The target was an SH3b domain-containing protein from Planktothrix: MRLIITHTTLLKLRPVDSSALTEAQKINFPVGSRLILSSYEDHNPDHYKLTLVASLGSGNDKSMVWYVYKPHGLVVLSDREFATVNLSTDTNLNVRSSPHVVSDNVIYKIPNHVGVELIECCFNQQLWWLGKPLGDDKKAYGWMSAKYLNLYTPEGCSM

The starting design was a 74-residue minibinder: SMKEETERALVILRDILLDMRYQAHQTLNDATHKAPREGTPESKRELFEAFLTYKAVKAAHFATKAAIERVRAQ

All structures and binding outcomes described here were computed, not measured.

Two binder helices lay against a site made of strands and loops. The target's strands supplied the largely nonpolar C121, F123, L127, W129 and L151, along with the acidic E120, while its loops supplied D79, E81, A146 and K147. Each trial swapped residues in the current lead, initially the starting design, and was judged against it.

In trial 1, the model indicated that if F51→W were made, binding would probably be compromised. On helix 2, F51 had nestled against the target's C121, C122, F123 and L127. The variant could not be placed reliably, suggesting that the larger indole fitted this patch less well than a phenyl ring. F51 stayed.

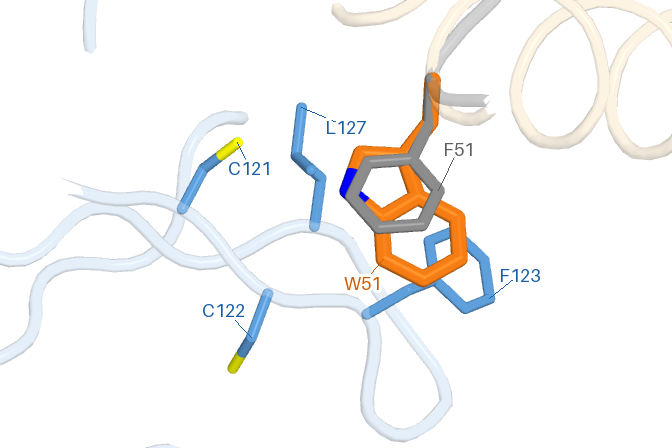
F51→W overlaid on the earlier pose, with the old side chain gray, the new one orange, and target C121, C122, F123 and L127 blue. These views use one predicted model apiece and draw its polar contacts as dashes; the text counts only contacts that most of the models share.

Trial 2 modeled K55→R, which appeared to impair binding. K55, on helix 2, had formed a salt bridge with target E120. Arginine preserved the charge but yielded no dependable pose, so side-chain shape may have mattered too. The swap was dropped.

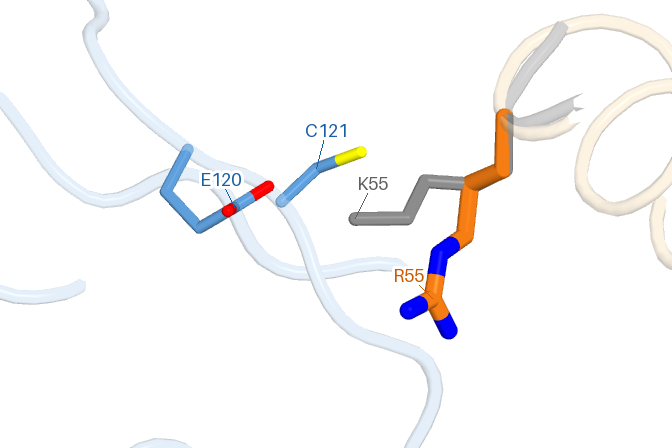
K55→R overlaid on the earlier pose, beside target E120 and C121.

Applied together in trial 3, K55→Y/F62→Y were predicted to be highly detrimental, and neither was kept. Tyrosine could not replace lysine's charge opposite target E120, while F62, farther along helix 2, had only grazed target L77 and S78. The new geometry was uncertain, and the cost could not be divided between the swaps.

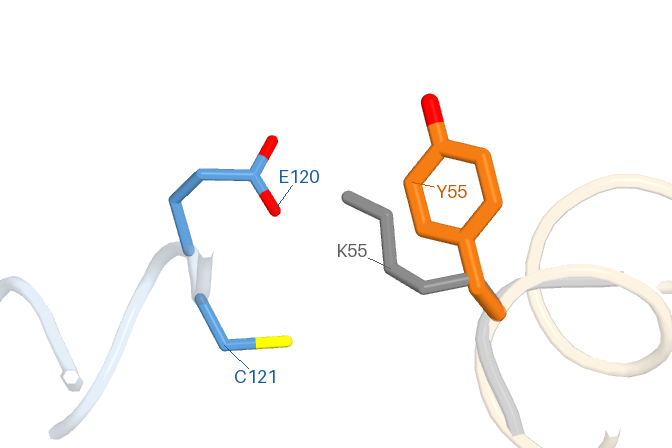
K55→Y superimposed on the earlier pose, near target E120 and C121.

In trial 4, the computed effect of V71→L on binding was roughly neutral. Neither side chain, near the end of helix 2, made lasting contact with the target, which probably explained the indifference. The current lead stood.

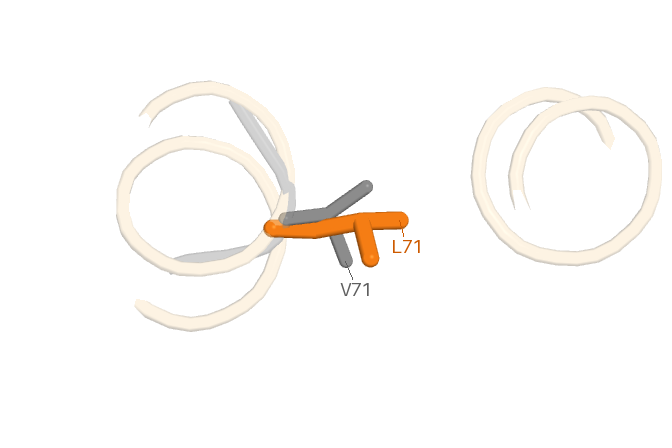
V71→L with the old binder laid onto the new pose and no target residue close enough to draw.

Predicted affinity for the E69→Q variant of trial 5 stayed about the same. This helix 2 position had no steady target partner before or after, so removing its charge apparently cost little. E69 remained.

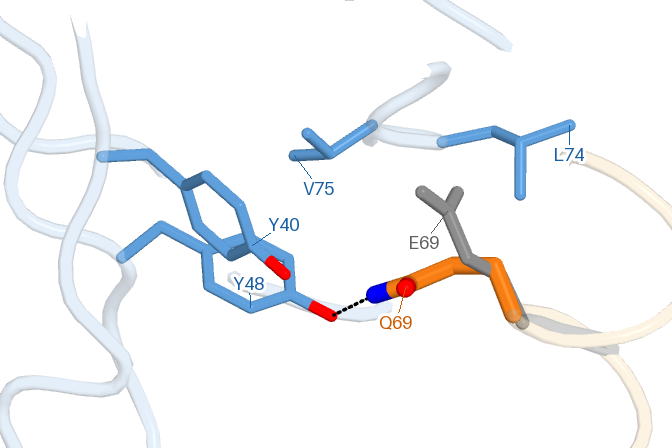
E69→Q with the old binder laid onto the new pose, showing target Y40, Y48, L74 and V75.

When L18→R was modeled in trial 6, the stability of the complex was essentially unaffected. L18, on helix 1, had rested on target M159, whereas arginine merely brushed target S158. Binder Y54 also stopped packing against target E81. These losses did not show in the outcome, but the swap was not adopted.

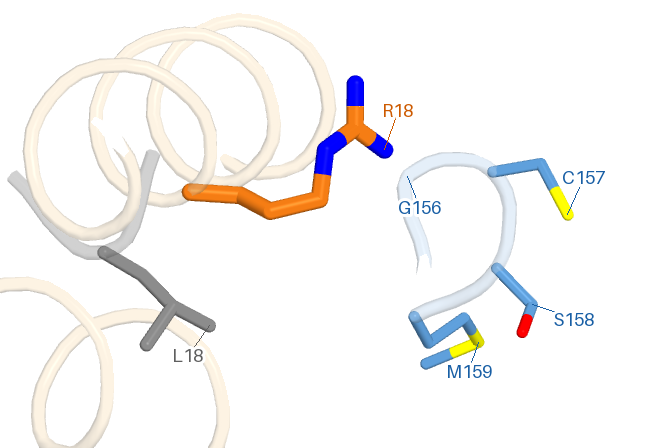
L18→R beside target G156, C157, S158 and M159.

If R21→H/E69→A were made, trial 7 suggested, binding would probably suffer. R21, on helix 1, had formed salt bridges with target D79 and E81, and the variant had no trustworthy pose. Because position 69 lacked steady contacts and had tolerated glutamine, the shorter, mostly neutral histidine was the likelier cause, though it was not tested alone. Both swaps were discarded.

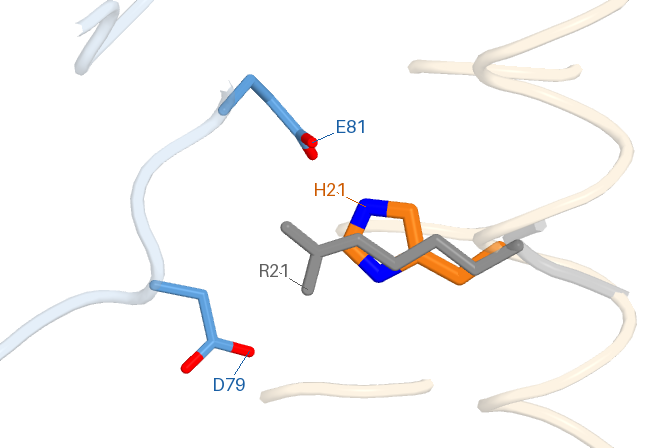
R21→H overlaid on the earlier pose, with target D79 and E81.

Trial 8 modeled F48→V, and binding appeared to weaken. F48, on helix 2, had leaned against target F123. Valine's contacts could not be established, but it was probably too short to replace a contact between two rings. F48 was retained.

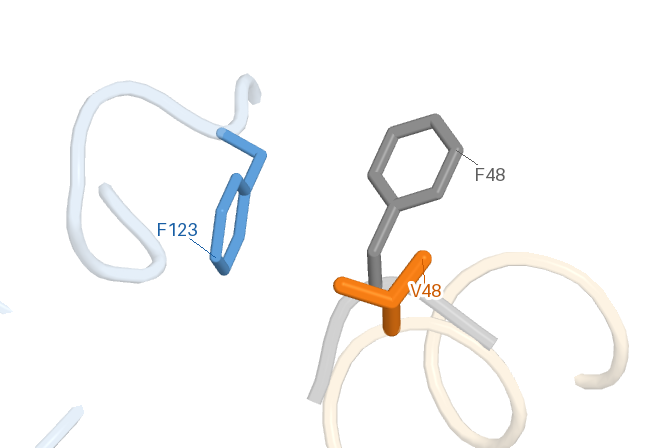
F48→V next to target F123.

In trial 9, K65→H was predicted to be detrimental. K65, on helix 2, had paired with target D79, and histidine presumably lacked the reach and steady charge for that salt bridge. No reliable complex emerged, and lysine stayed.

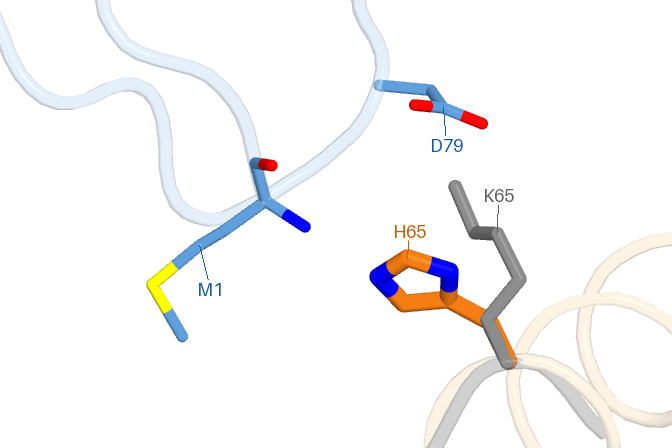
K65→H superimposed on the earlier pose, near target M1 and D79.

The modeled effect of T32→W in trial 10 was severely detrimental. T32, on helix 1, had sat against target A146. The variant's placement was unresolved, but a bulky indole plausibly crowded a spot that accommodated threonine. The swap was rejected.

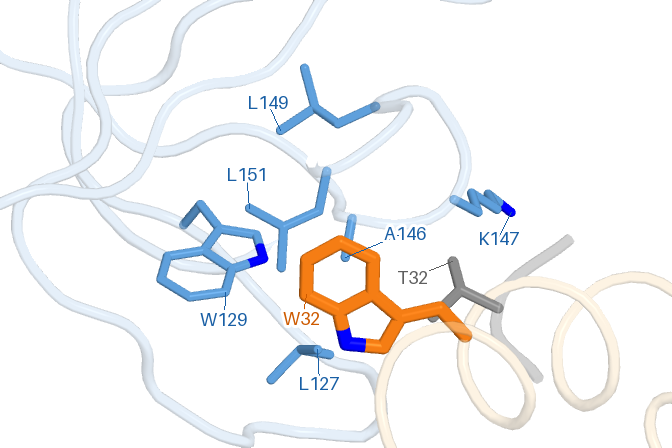
T32→W among target L127, W129, A146, K147, L149 and L151.

Predicted affinity for the Y54→L variant of trial 11 went down. Y54, on helix 2, had hydrogen-bonded to target E81 and packed against E81, C121 and W129. Leucine, which gave no convincing pose, lacked both the hydroxyl and the ring, and either loss could have mattered. Y54 remained.

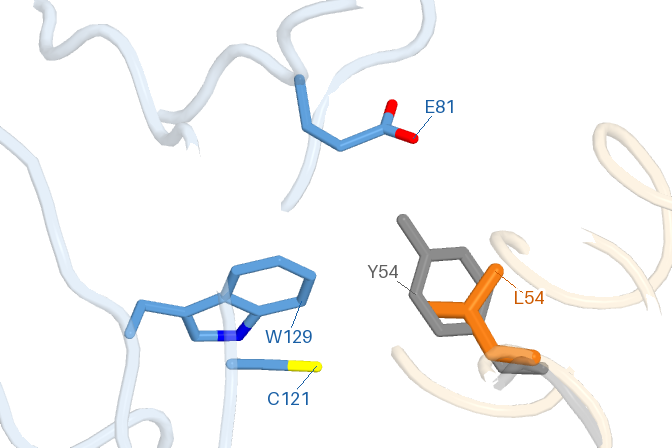
Y54→L overlaid on the earlier pose, with target E81, C121 and W129.

When F48→M was modeled in trial 12, the complex was destabilized and its arrangement became uncertain. Flexible methionine, like valine, had fallen short, implying that target F123 preferred an aromatic neighbor to a merely hydrophobic one. F48 again stayed.

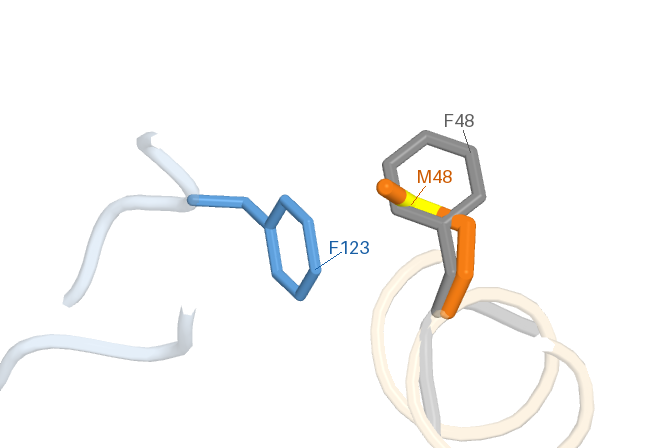
F48→M superimposed on the earlier pose, beside target F123.

Trial 13 indicated that if R21→N/F48→V were made, binding would probably be compromised. The swaps removed the charge facing target D79 and E81 and the ring facing target F123, leaving no clear pose. F48→V had already been unfavorable alone, so asparagine's share was unknown. Neither was carried forward.

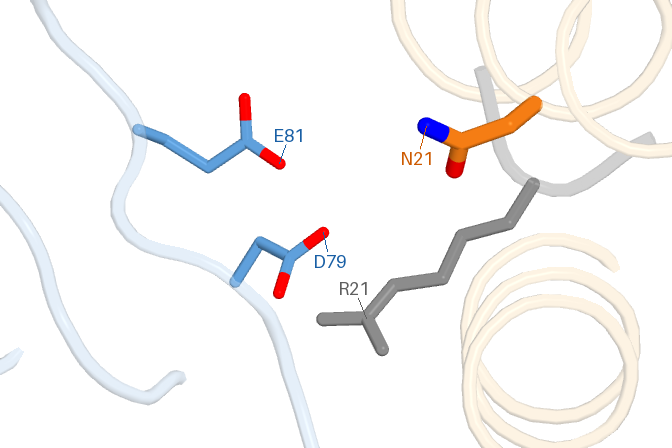
R21→N near target D79 and E81.

Trial 14 modeled L47→F, which appeared to impair binding. L47, on helix 2, had also touched target F123. Although the variant could not be positioned with confidence, another ring may have been hard to fit beside binder F48 and F51. Leucine was kept.

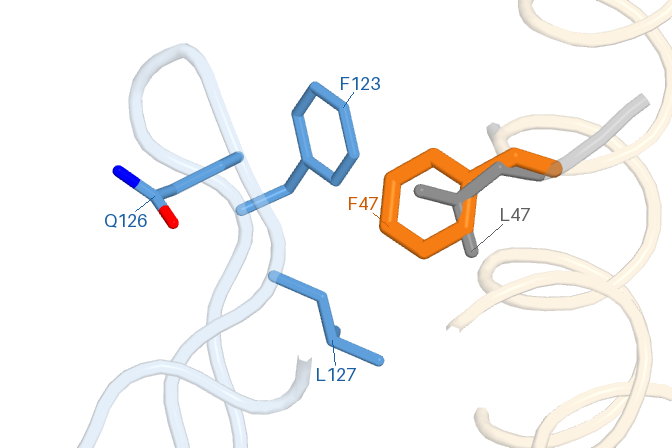
L47→F overlaid on the earlier pose, with target F123, Q126 and L127.

Applied in trial 15, L18→I/K55→I was predicted to harm binding and was set aside. The old side chains had met target M159 and E120 respectively, and the new contacts were indeterminate. Position 18 had tolerated arginine, whereas every variant lacking K55 had fared worse, pointing tentatively to the loss of lysine.

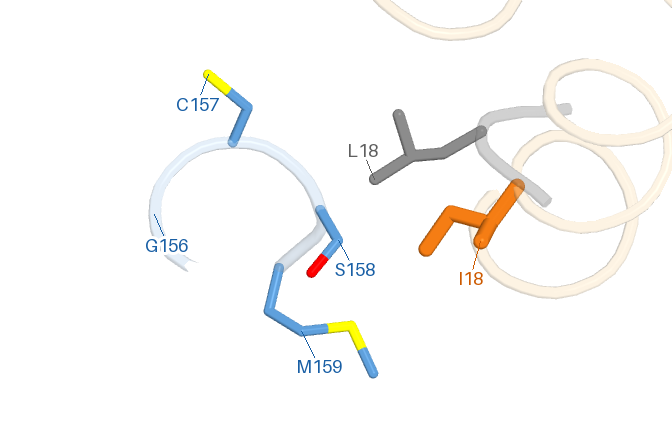
L18→I beside target G156, C157, S158 and M159.

In trial 16, the computed effect of H25→L on binding was strongly favorable. H25, on helix 1, had hydrogen-bonded to target E81 and packed against E81, L151 and Y152. With leucine the pose shifted, and the side chain lay against target E81, W129, L151 and T153. Nonpolar packing against W129 and L151 was apparently worth more than the lost hydrogen bond, perhaps because leucine cost less to withdraw from water than histidine. This variant became the current lead.

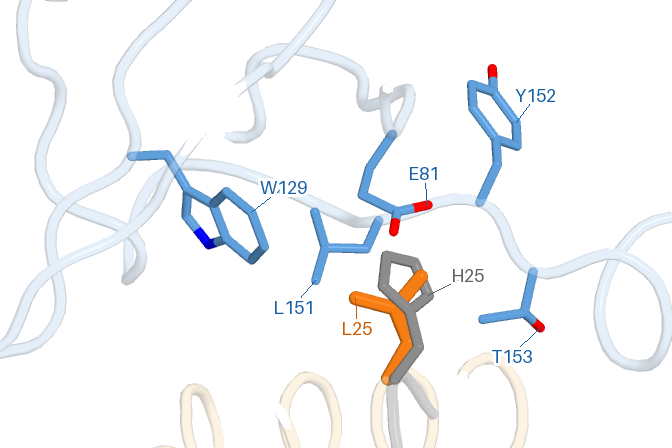
H25→L with the old binder laid onto the new pose, showing target E81, W129, L151, Y152 and T153.

Predicted affinity for the Y22→L/P36→D variant of trial 17 went up. On helix 1, Y22 had contacted target P154 in the shifted pose, whereas L22 met target R34. D36 settled against target K147, which proline had only skimmed. Binder L28 also gained contact with target W129, and binder L47 with target L127. Replacing proline may have relaxed the helix while placing an acid near a lysine, but neither swap was tested alone. Both entered the current lead.

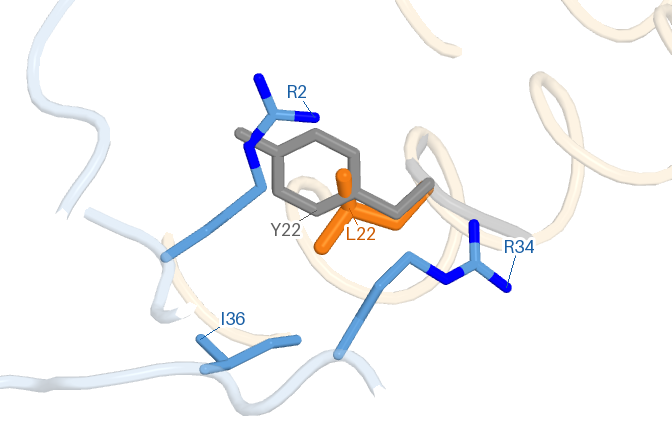
Y22→L with the old binder laid onto the new pose, near target R2, R34 and I36.

When N29→F was modeled in trial 18, the complex was stabilized. N29, on helix 1, had touched target L151 and hydrogen-bonded to its backbone. Phenylalanine gave up that bond but reached target A83, L118, W129, L149, N150 and L151, apparently filling a largely hydrophobic hollow. Elsewhere, binder I12, I16 and L18 gained contacts with target V53, I36 and D79 respectively. The swap was carried forward.

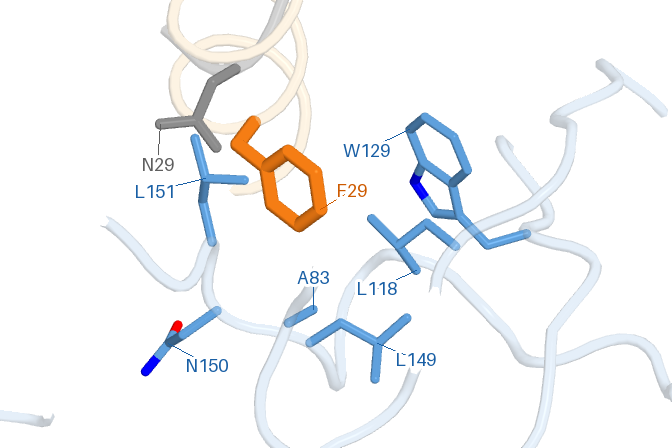
N29→F among target A83, L118, W129, L149, N150 and L151.

If D19→R were made, trial 19 suggested, binding would probably be little changed. D19, on helix 1, had formed a salt bridge with target R2, while arginine found no steady partner. Binder I12, I16 and L22 also lost their respective contacts with target V53, I36 and R2. The contacts did not explain the neutral result, and D19 was retained.

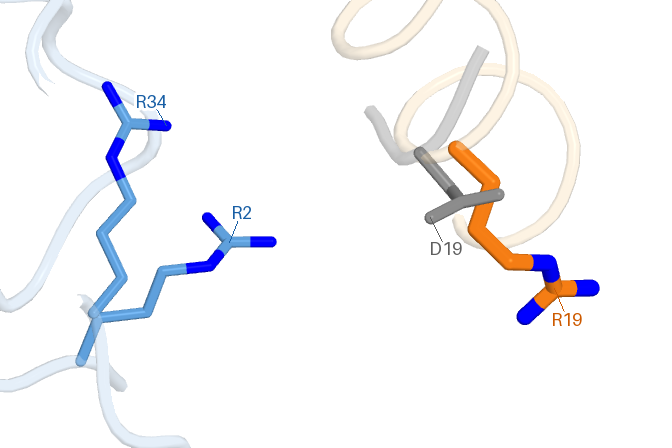
D19→R beside target R2 and R34.

The best design overall carried Y22→L/H25→L/N29→F/P36→D and was predicted to bind far better than the start: SMKEETERALVILRDILLDMRLQALQTLFDATHKADREGTPESKRELFEAFLTYKAVKAAHFATKAAIERVRAQ

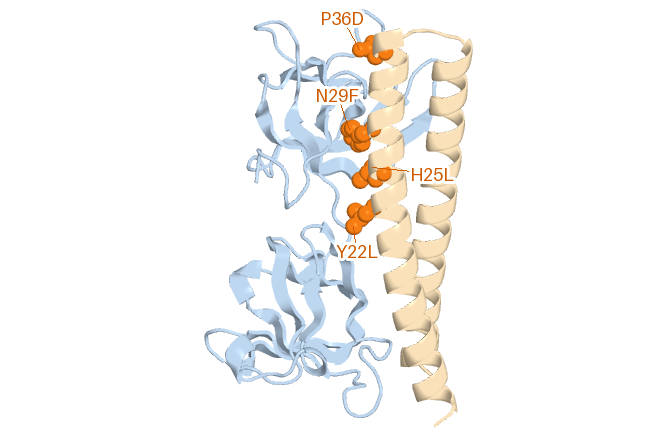
The whole final complex, with the target pale blue, the binder pale orange and the side chains that differ from the start as orange spheres.

Against this target, the predictions favored hydrophobic side chains on helix 1 facing the target's W129 and L151: leucine at binder position 25 above all, and phenylalanine at 29. Binder L22 and D36 were favored as a pair. On helix 2, the preferred residues were L47, F48 and F51 around target F123, and Y54 against target E81, C121 and W129. The target's acidic D79, E81 and E120 were best served by keeping binder R21, K55 and K65, although R21 was changed only in double swaps.

The predictions argued against extra bulk at binder positions 32, 47 and 51, against removing the rings at 48 and 54, and against the replacements tried for the salt-bridging lysines, even arginine at 55. Positions 18, 19, 69 and 71 tolerated their single swaps without predicted gain.